# Designing a minibinder for Vibrio lysozyme

Target, a lysozyme from Vibrio: EQFQKSYQPSHQTHPSYSIGPVDGIVGKGTLLALDEALMDEWVDSKRSLVFSSNGMALLREIEELRLIPYNDQTGKSISSYVEGATIGYGYLIPKNEWSIYKNGITKEIAEELFLRKVPRFQENVQSKIKVDINQNQFDALVLLCYNIGEGNFNSSSVLKLVNGGSAPVYGNNIDNAWLAWNKSQGKVMQGLIKRRKCELNVYHKGVYEKW

Starting binder: MRFPGYSREQIRRDAIFLHDFLNYLEVMGIDPYDRERVRRSLERFVDPETAERILALLDELLARRAARR

Backbone model:
Amino acid sequence: EQFQKSYQPSHQTHPSYSIGPVDGIVGKGTLLALDEALMDEWVDSKRSLVFSSNGMALLREIEELRLIPYNDQTGKSISSYVEGATIGYGYLIPKNEWSIYKNGITKEIAEELFLRKVPRFQENVQSKIKVDINQNQFDALVLLCYNIGEGNFNSSSVLKLVNGGSAPVYGNNIDNAWLAWNKSQGKVMQGLIKRRKCELNVYHKGVYEKW
Amino acid sequence: MRFPGYSREQIRRDAIFLHDFLNYLEVMGIDPYDRERVRRSLERFVDPETAERILALLDELLARRAARR
């Protein structure tokens, strides 16, 4: 049986690109084959890294599924809207959507919110990286961007250092720049310190484990 | 690729979304070969025209996967 290629130009220009063996328990053989085919036929090479299944699994674990709205500053469930109201896998509830989520959600809705949120962050990271990086590094940057937001990520010393620039205030040390993202509303948060270290383990070692 | 005039950037964005969507299908226990269920799920996230582009990408990948088996 022959693939029907609808319109692949005569030049198959994609260089070899192992996204890495992201054989997550979810979608192992199918996801790997689809990733290879996408990179081989349709997406230009190594600048088109995608957030791996291992990265998505770790992100779900880090954000910890909450089916009832909670205050992201205290971790406590809430019954009325506050700035920072959050649900699902870290979905920040806009005030105008509070009535939709105030009584909680199902796991199915949490997964829908996750799918709506994740593509934005991986596309942002993809667009800002100007150098070749490996899958672990890409996943870690997406994990960071998901937490600190696109604006903060795009102006960050982390991104500058990844792209071969300098950040003298951090001694040009990417770990120092990364670990500086440890405050919420001006207060150092131990949970953010643990999160940054977890992300750095992904970045340097390819270890996809929560703390 | 079956879509003449389909920009490389559009292909890239659709392919990245398809990758994330396949993760979603797996977590939700939706068979990627179940065309109607996949379409209904996909249309929760994108308009019908975008859904058709993504479904065409998915069909091509599934056909290629079947041929490699």

Every structure and binding effect described here is predicted by computation, not measured.

## 1. Y to R at position 24

Problem: Binder Y24, in helix 1, rests against target E111, E112 and L115. How does arginine fare there?

Solution: The mutation is predicted to be very harmful, and the mutant has no reliable placement on the target. Although arginine could pair with the glutamates, the site probably needs a flat ring to cover L115 and its neighbours.

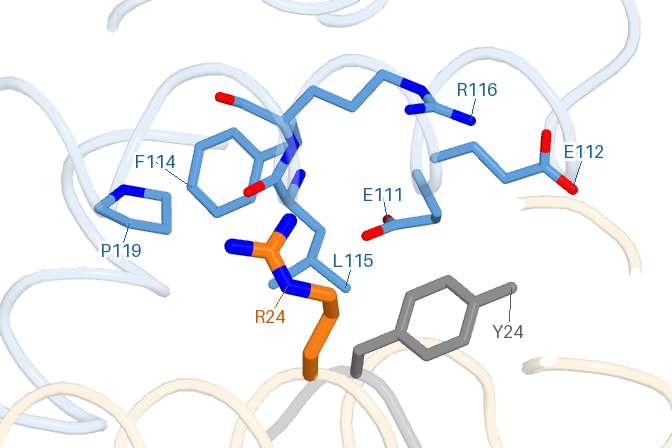
Y to R at position 24, overlaid on the earlier pose near E111, E112 and L115, with the old side chain gray, the new one orange and target residues blue. These views use one predicted model apiece and draw its polar contacts as dashes; the text counts only contacts that most of the models share.

## 2. H to Y at position 19

Problem: Binder H19, in helix 1, touches target V50 and hydrogen-bonds to the backbone of F51. What does tyrosine do?

Solution: The prediction is very harmful, with no dependable bound arrangement. The longer tyrosine probably cannot put a polar atom where histidine meets the backbone.

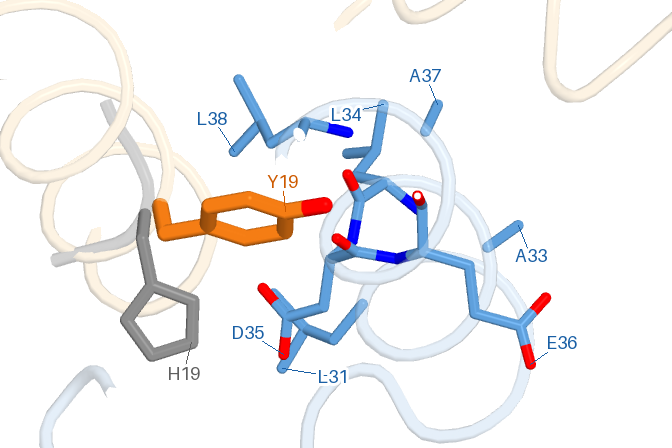
Y19 in place of H19, overlaid on the earlier pose with target L31, L34, D35 and L38.

## 3. L to M at position 57

Problem: Binder L57, in helix 3, leans on target W42. What happens with methionine?

Solution: This mutation is predicted to be helpful, and the mutant becomes the running best. M57 still meets W42, and the binder shifts so that its F3 reaches that ring too, though binder E60 nears the like-charged target E41. Flexible methionine may let the binder settle more closely around the tryptophan.

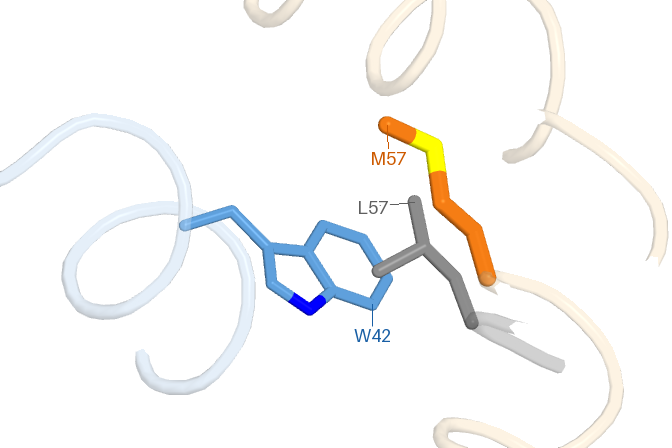
L to M at position 57, beside target W42.

## 4. N to S at position 23

Problem: Binder N23, in helix 1, contacts target M56 and hydrogen-bonds to R60. How does serine compare?

Solution: Serine is predicted to be very harmful. In a shifted pose it still touches M56 but loses the bond to R60, probably because it is too short to reach.

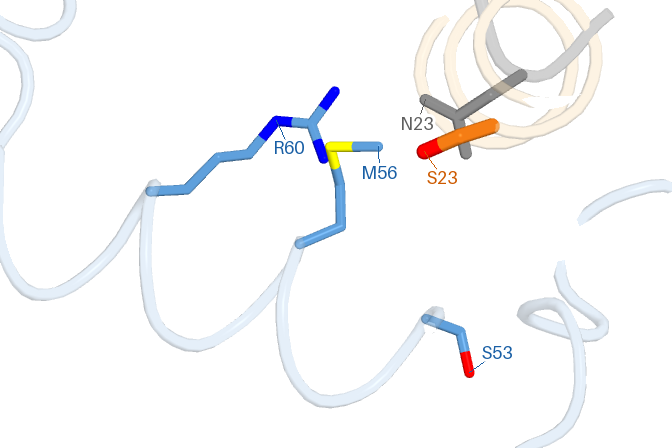
N to S at position 23, with target S53, M56 and R60.

## 5. F to L at position 3

Problem: Binder F3, in the opening loop, lies against target W42. What follows from leucine?

Solution: A harmful effect is predicted. L3 makes no lasting contact, and the binder moves, losing the salt bridge from its R8 to target D44 and the hydrogen bond from its R12 to Q126. These distant losses may matter more than the missing ring.

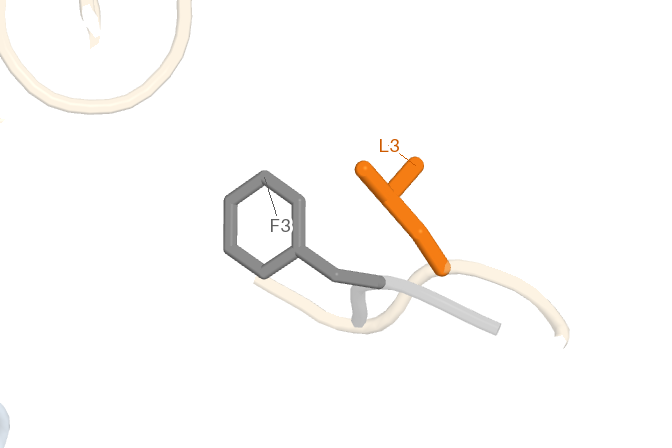
F to L at position 3, with the old binder overlaid on the new pose and no target residue close enough to draw.

## 6. H to F at position 19

Problem: Binder H19 sits by target V50 and bonds to the F51 backbone. What is the effect of phenylalanine?

Solution: It is predicted to be very harmful, leaving the binder without a credible pose. As with tyrosine, a larger ring lacking histidine's nitrogens seems unable to preserve the backbone bond.

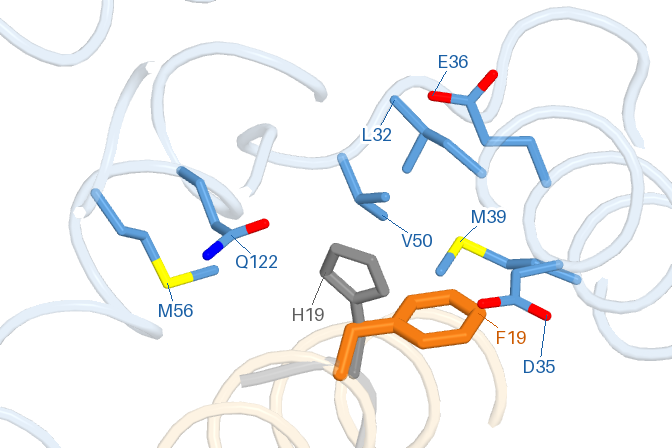
F19 in place of H19, overlaid on the earlier pose near target M39, V50 and M56.

## 7. I to N at position 16

Problem: Binder I16, in helix 1, nestles among target M39, P119, Q122 and E123. How does asparagine fare?

Solution: This is a very harmful mutation in the prediction, and no trustworthy complex emerges. Burying a polar amide near methionine and proline is probably costly, and asparagine also favors helices less than isoleucine does.

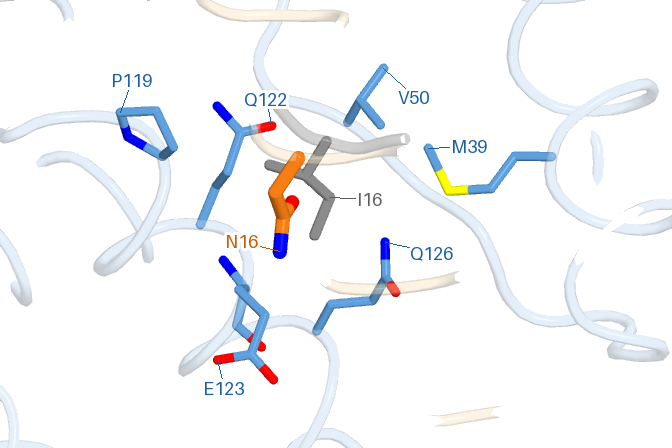
I to N at position 16, overlaid on the earlier pose with target M39, P119, Q122 and E123.

## 8. D to F at position 20

Problem: Binder D20, in helix 1, touches target M56 and P119 and hydrogen-bonds to Q122. What does phenylalanine do?

Solution: The mutation is predicted to be helpful, and it joins M57 in the running best. F20 gives up the hydrogen bond but fits among target V50, F51, M56, V118, P119 and Q122. Binder I16 moves from P119, Q122 and E123 toward V50. The largely hydrophobic pocket probably suits a ring better than a charged carboxylate.

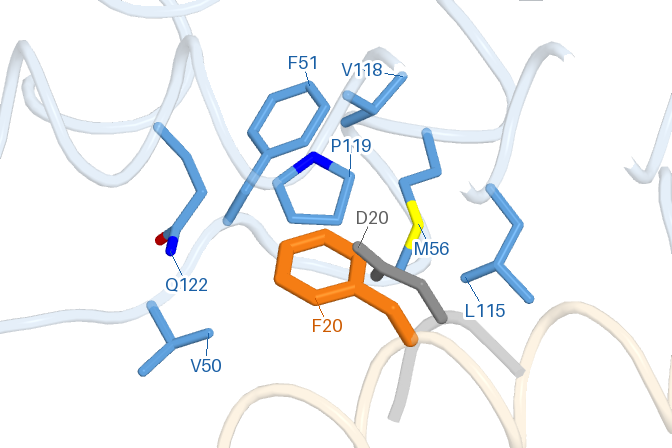
D to F at position 20, among target V50, F51, M56, V118, P119 and Q122.

## 9. F to I at position 3

Problem: Binder F3 still rests on target W42. What happens with isoleucine?

Solution: The predicted effect is harmless, with no gain, so F3 stays. The pose shifts and I3 loses hold of W42, suggesting that this contact is dispensable. Leucine lost it too, but was tested before F20 arrived, and the local contacts do not explain the difference.

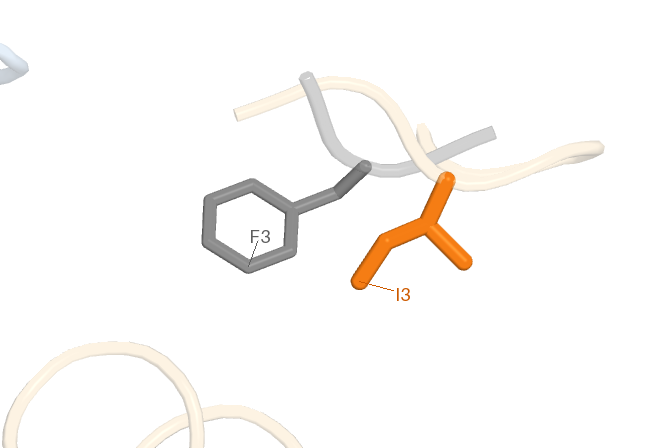
F to I at position 3, with the old binder overlaid on the new pose and no target residue near enough to show.

## 10. R to W at position 44

Problem: Binder R44, in helix 2, forms a salt bridge with target E112, and its backbone hydrogen-bonds to R116. How does tryptophan compare?

Solution: Tryptophan is predicted to be very harmful, and the binder's placement becomes uncertain. A bulky neutral ring cannot make the salt bridge, which probably matters on this acidic stretch.

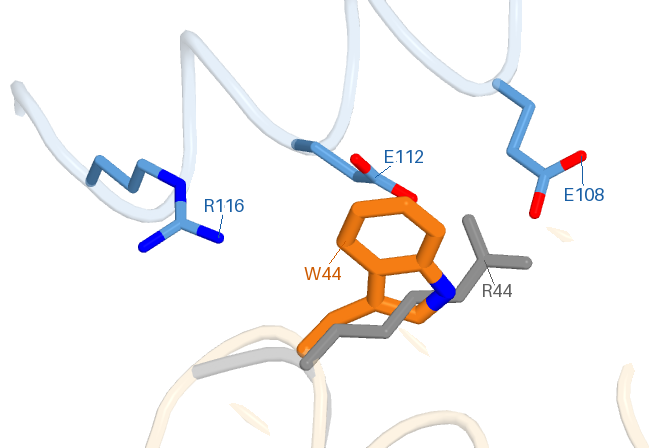
R to W at position 44, overlaid on the earlier pose with target E108, E112 and R116.

## 11. L to V at position 61

Problem: Binder L61, in helix 3, touches target D35, L38, M39 and W42. What follows from valine?

Solution: The mutation is predicted to be harmless, and the running best is unchanged. The shorter V61 keeps L38 and W42 while releasing D35 and M39, so those last contacts appear to add little.

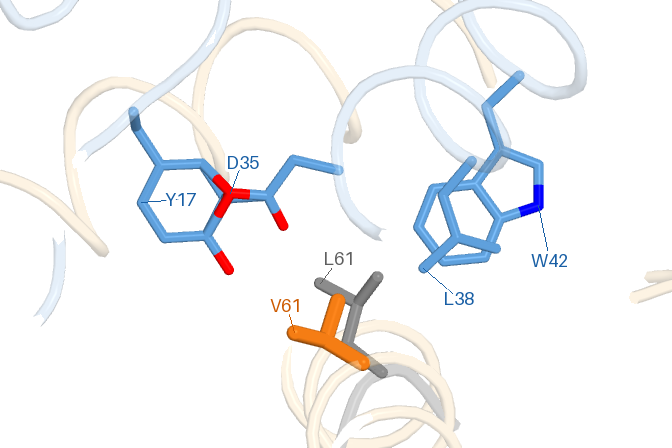
L to V at position 61, with the old binder overlaid on the new pose near target D35, L38 and W42.

## 12. N to H at position 23

Problem: Binder N23 meets target M56 and bonds to R60. What does histidine do?

Solution: Histidine is predicted to be harmful. The binder shifts, and H23 contacts S53 and M56 without bonding to R60. Serine lost the same bond, suggesting that asparagine's amide has the reach and geometry this site needs.

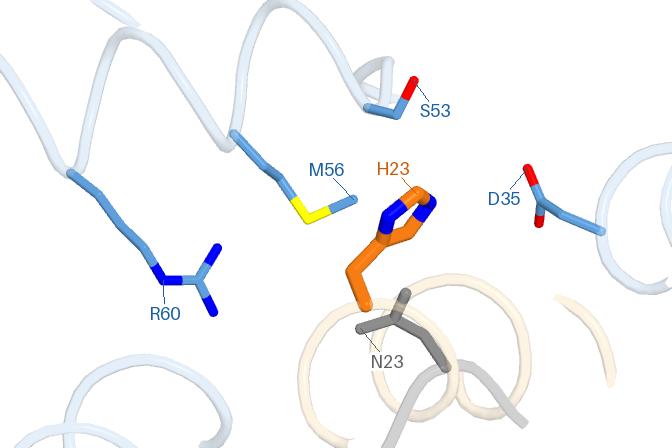
N to H at position 23, with target S53, M56 and R60.

## 13. R to N at position 65

Problem: Binder R65, in helix 3, lies against target L34. How does asparagine fare?

Solution: The prediction is harmless but no better, so R65 remains. N65 only grazes target T30, A33 and L34, while a shift brings binder L22 onto L34. This edge of the interface seems adaptable.

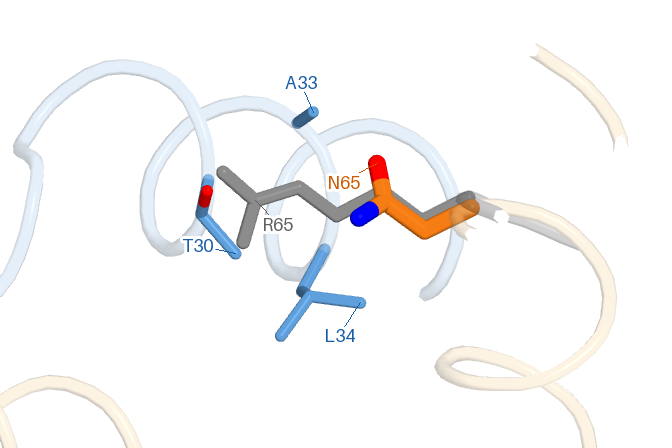
R to N at position 65, with the old binder overlaid on the new pose beside target T30, A33 and L34.

## 14. P to A at position 32

Problem: Binder P32, in a loop, has no persistent target contact. What is the effect of alanine?

Solution: It is predicted to be harmless, and the running best stands. A32 also stays clear of the target. The pose adjusts, with binder R12 gaining a salt bridge to target E123 and binder I16 leaving V50. The loop apparently does not need proline's rigidity.

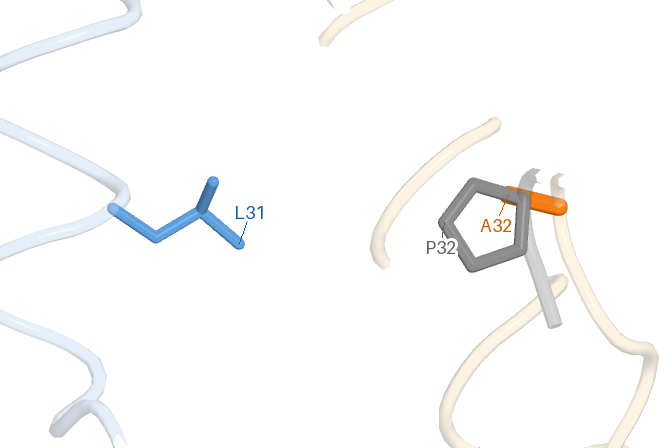
P to A at position 32, with target L31.

## 15. L to Q at position 61

Problem: Binder L61 lies along target D35, L38, M39 and W42. What happens with glutamine?

Solution: This mutation is predicted to be harmless, though it is not kept. Q61 holds no stable contact, and the shifted binder's F3 leaves W42. Together with valine, this suggests that position 61 contributes less than its contacts imply.

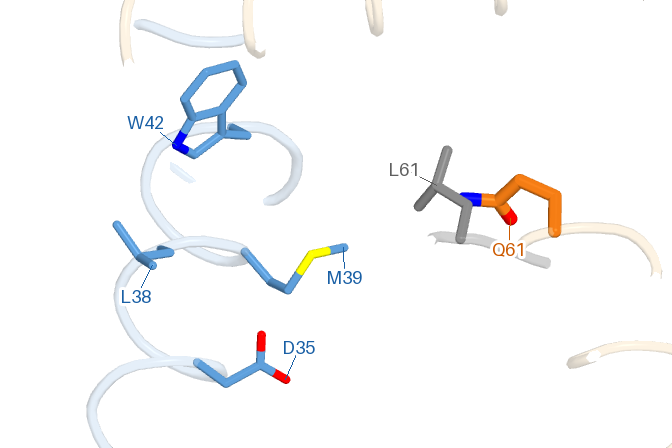
L to Q at position 61, near target D35, L38, M39 and W42.

## 16. V to F at position 27

Problem: Binder V27, in helix 1, touches target E111. How does phenylalanine compare?

Solution: A harmless change is predicted, and V27 is retained. In a shifted pose, F27 reaches target A57, R60 and E111, and its backbone hydrogen-bonds to K107. These mostly charged surroundings may offer a ring little reward.

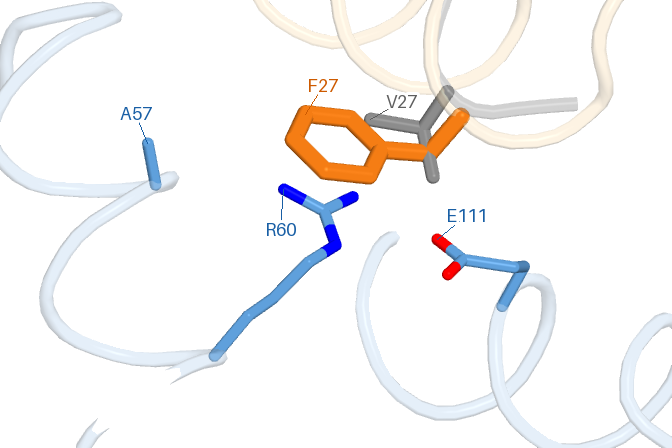
V to F at position 27, with the old binder overlaid on the new pose near target A57, R60 and E111.

## 17. R to Q at position 68

Problem: Binder R68, near the end of helix 3, contacts target L34. What does glutamine do?

Solution: Glutamine is predicted to be harmless, leaving the running best in place. Q68 loses the contact, and binder L22 picks up L34 as the pose moves. The helix tip probably contributes little.

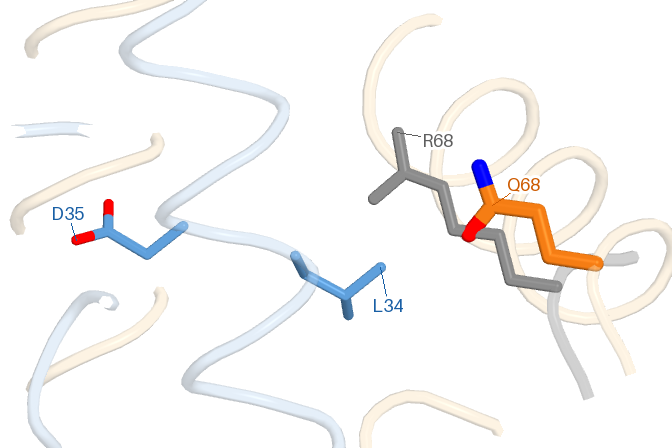
R to Q at position 68, with target L34 and D35.

## 18. H to K at position 19

Problem: Binder H19 now touches target V50 and M56 and bonds to the F51 backbone. How does lysine fare?

Solution: The mutation is predicted to be very harmful. K19 contacts M39 and V50 but loses the backbone bond, and the shift pulls binder I16 and F20 off V50. Like tyrosine and phenylalanine, lysine probably cannot reproduce histidine's compact hydrogen-bonding fit.

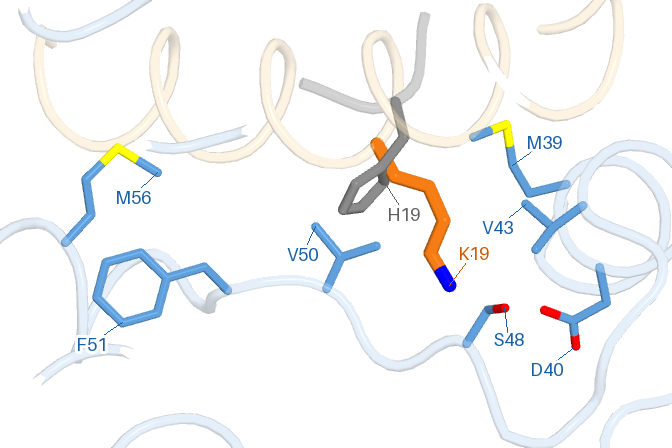
H to K at position 19, with target M39, V50, F51 and M56.

## What this target wants

The best design carries L to M at position 57 and D to F at position 20. It is predicted to be far better than the start, with a confidently modelled interface.

Final binder: MRFPGYSREQIRRDAIFLHFFLNYLEVMGIDPYDRERVRRSLERFVDPETAERILAMLDELLARRAARR

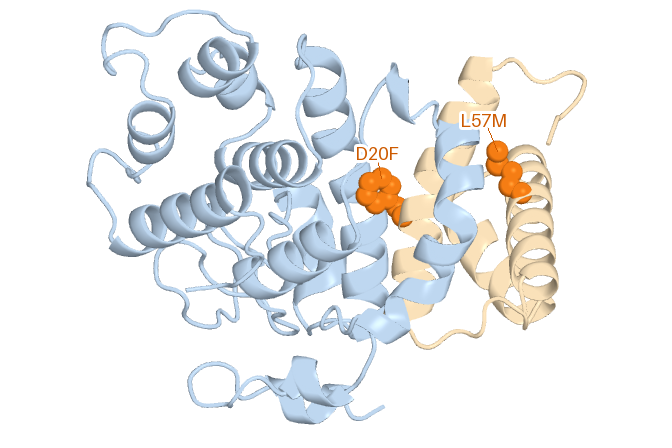
The whole final complex, with the target pale blue, the binder pale orange and the side chains that differ from the start as orange spheres.

The predictions favor an interface centred on binder helix 1. They prefer hydrophobic isoleucine at 16, phenylalanine at 20 in the pocket around target V50, F51, M56 and P119, and tyrosine at 24 over target L115. Between these sit precise polar contacts, from binder H19 to the target's F51 backbone and from binder N23 to target R60. Beyond that helix, they favor positively charged R44 opposite target E112 and flexible M57 against target W42.

Binder positions 27, 32, 61, 65 and 68 tolerate the mutations tried without predicted gain, and position 3 gives mixed results. The predictions argue against replacing H19 or N23, putting asparagine at 16 or arginine at 24, and trading the charge at 44 for a bulky ring.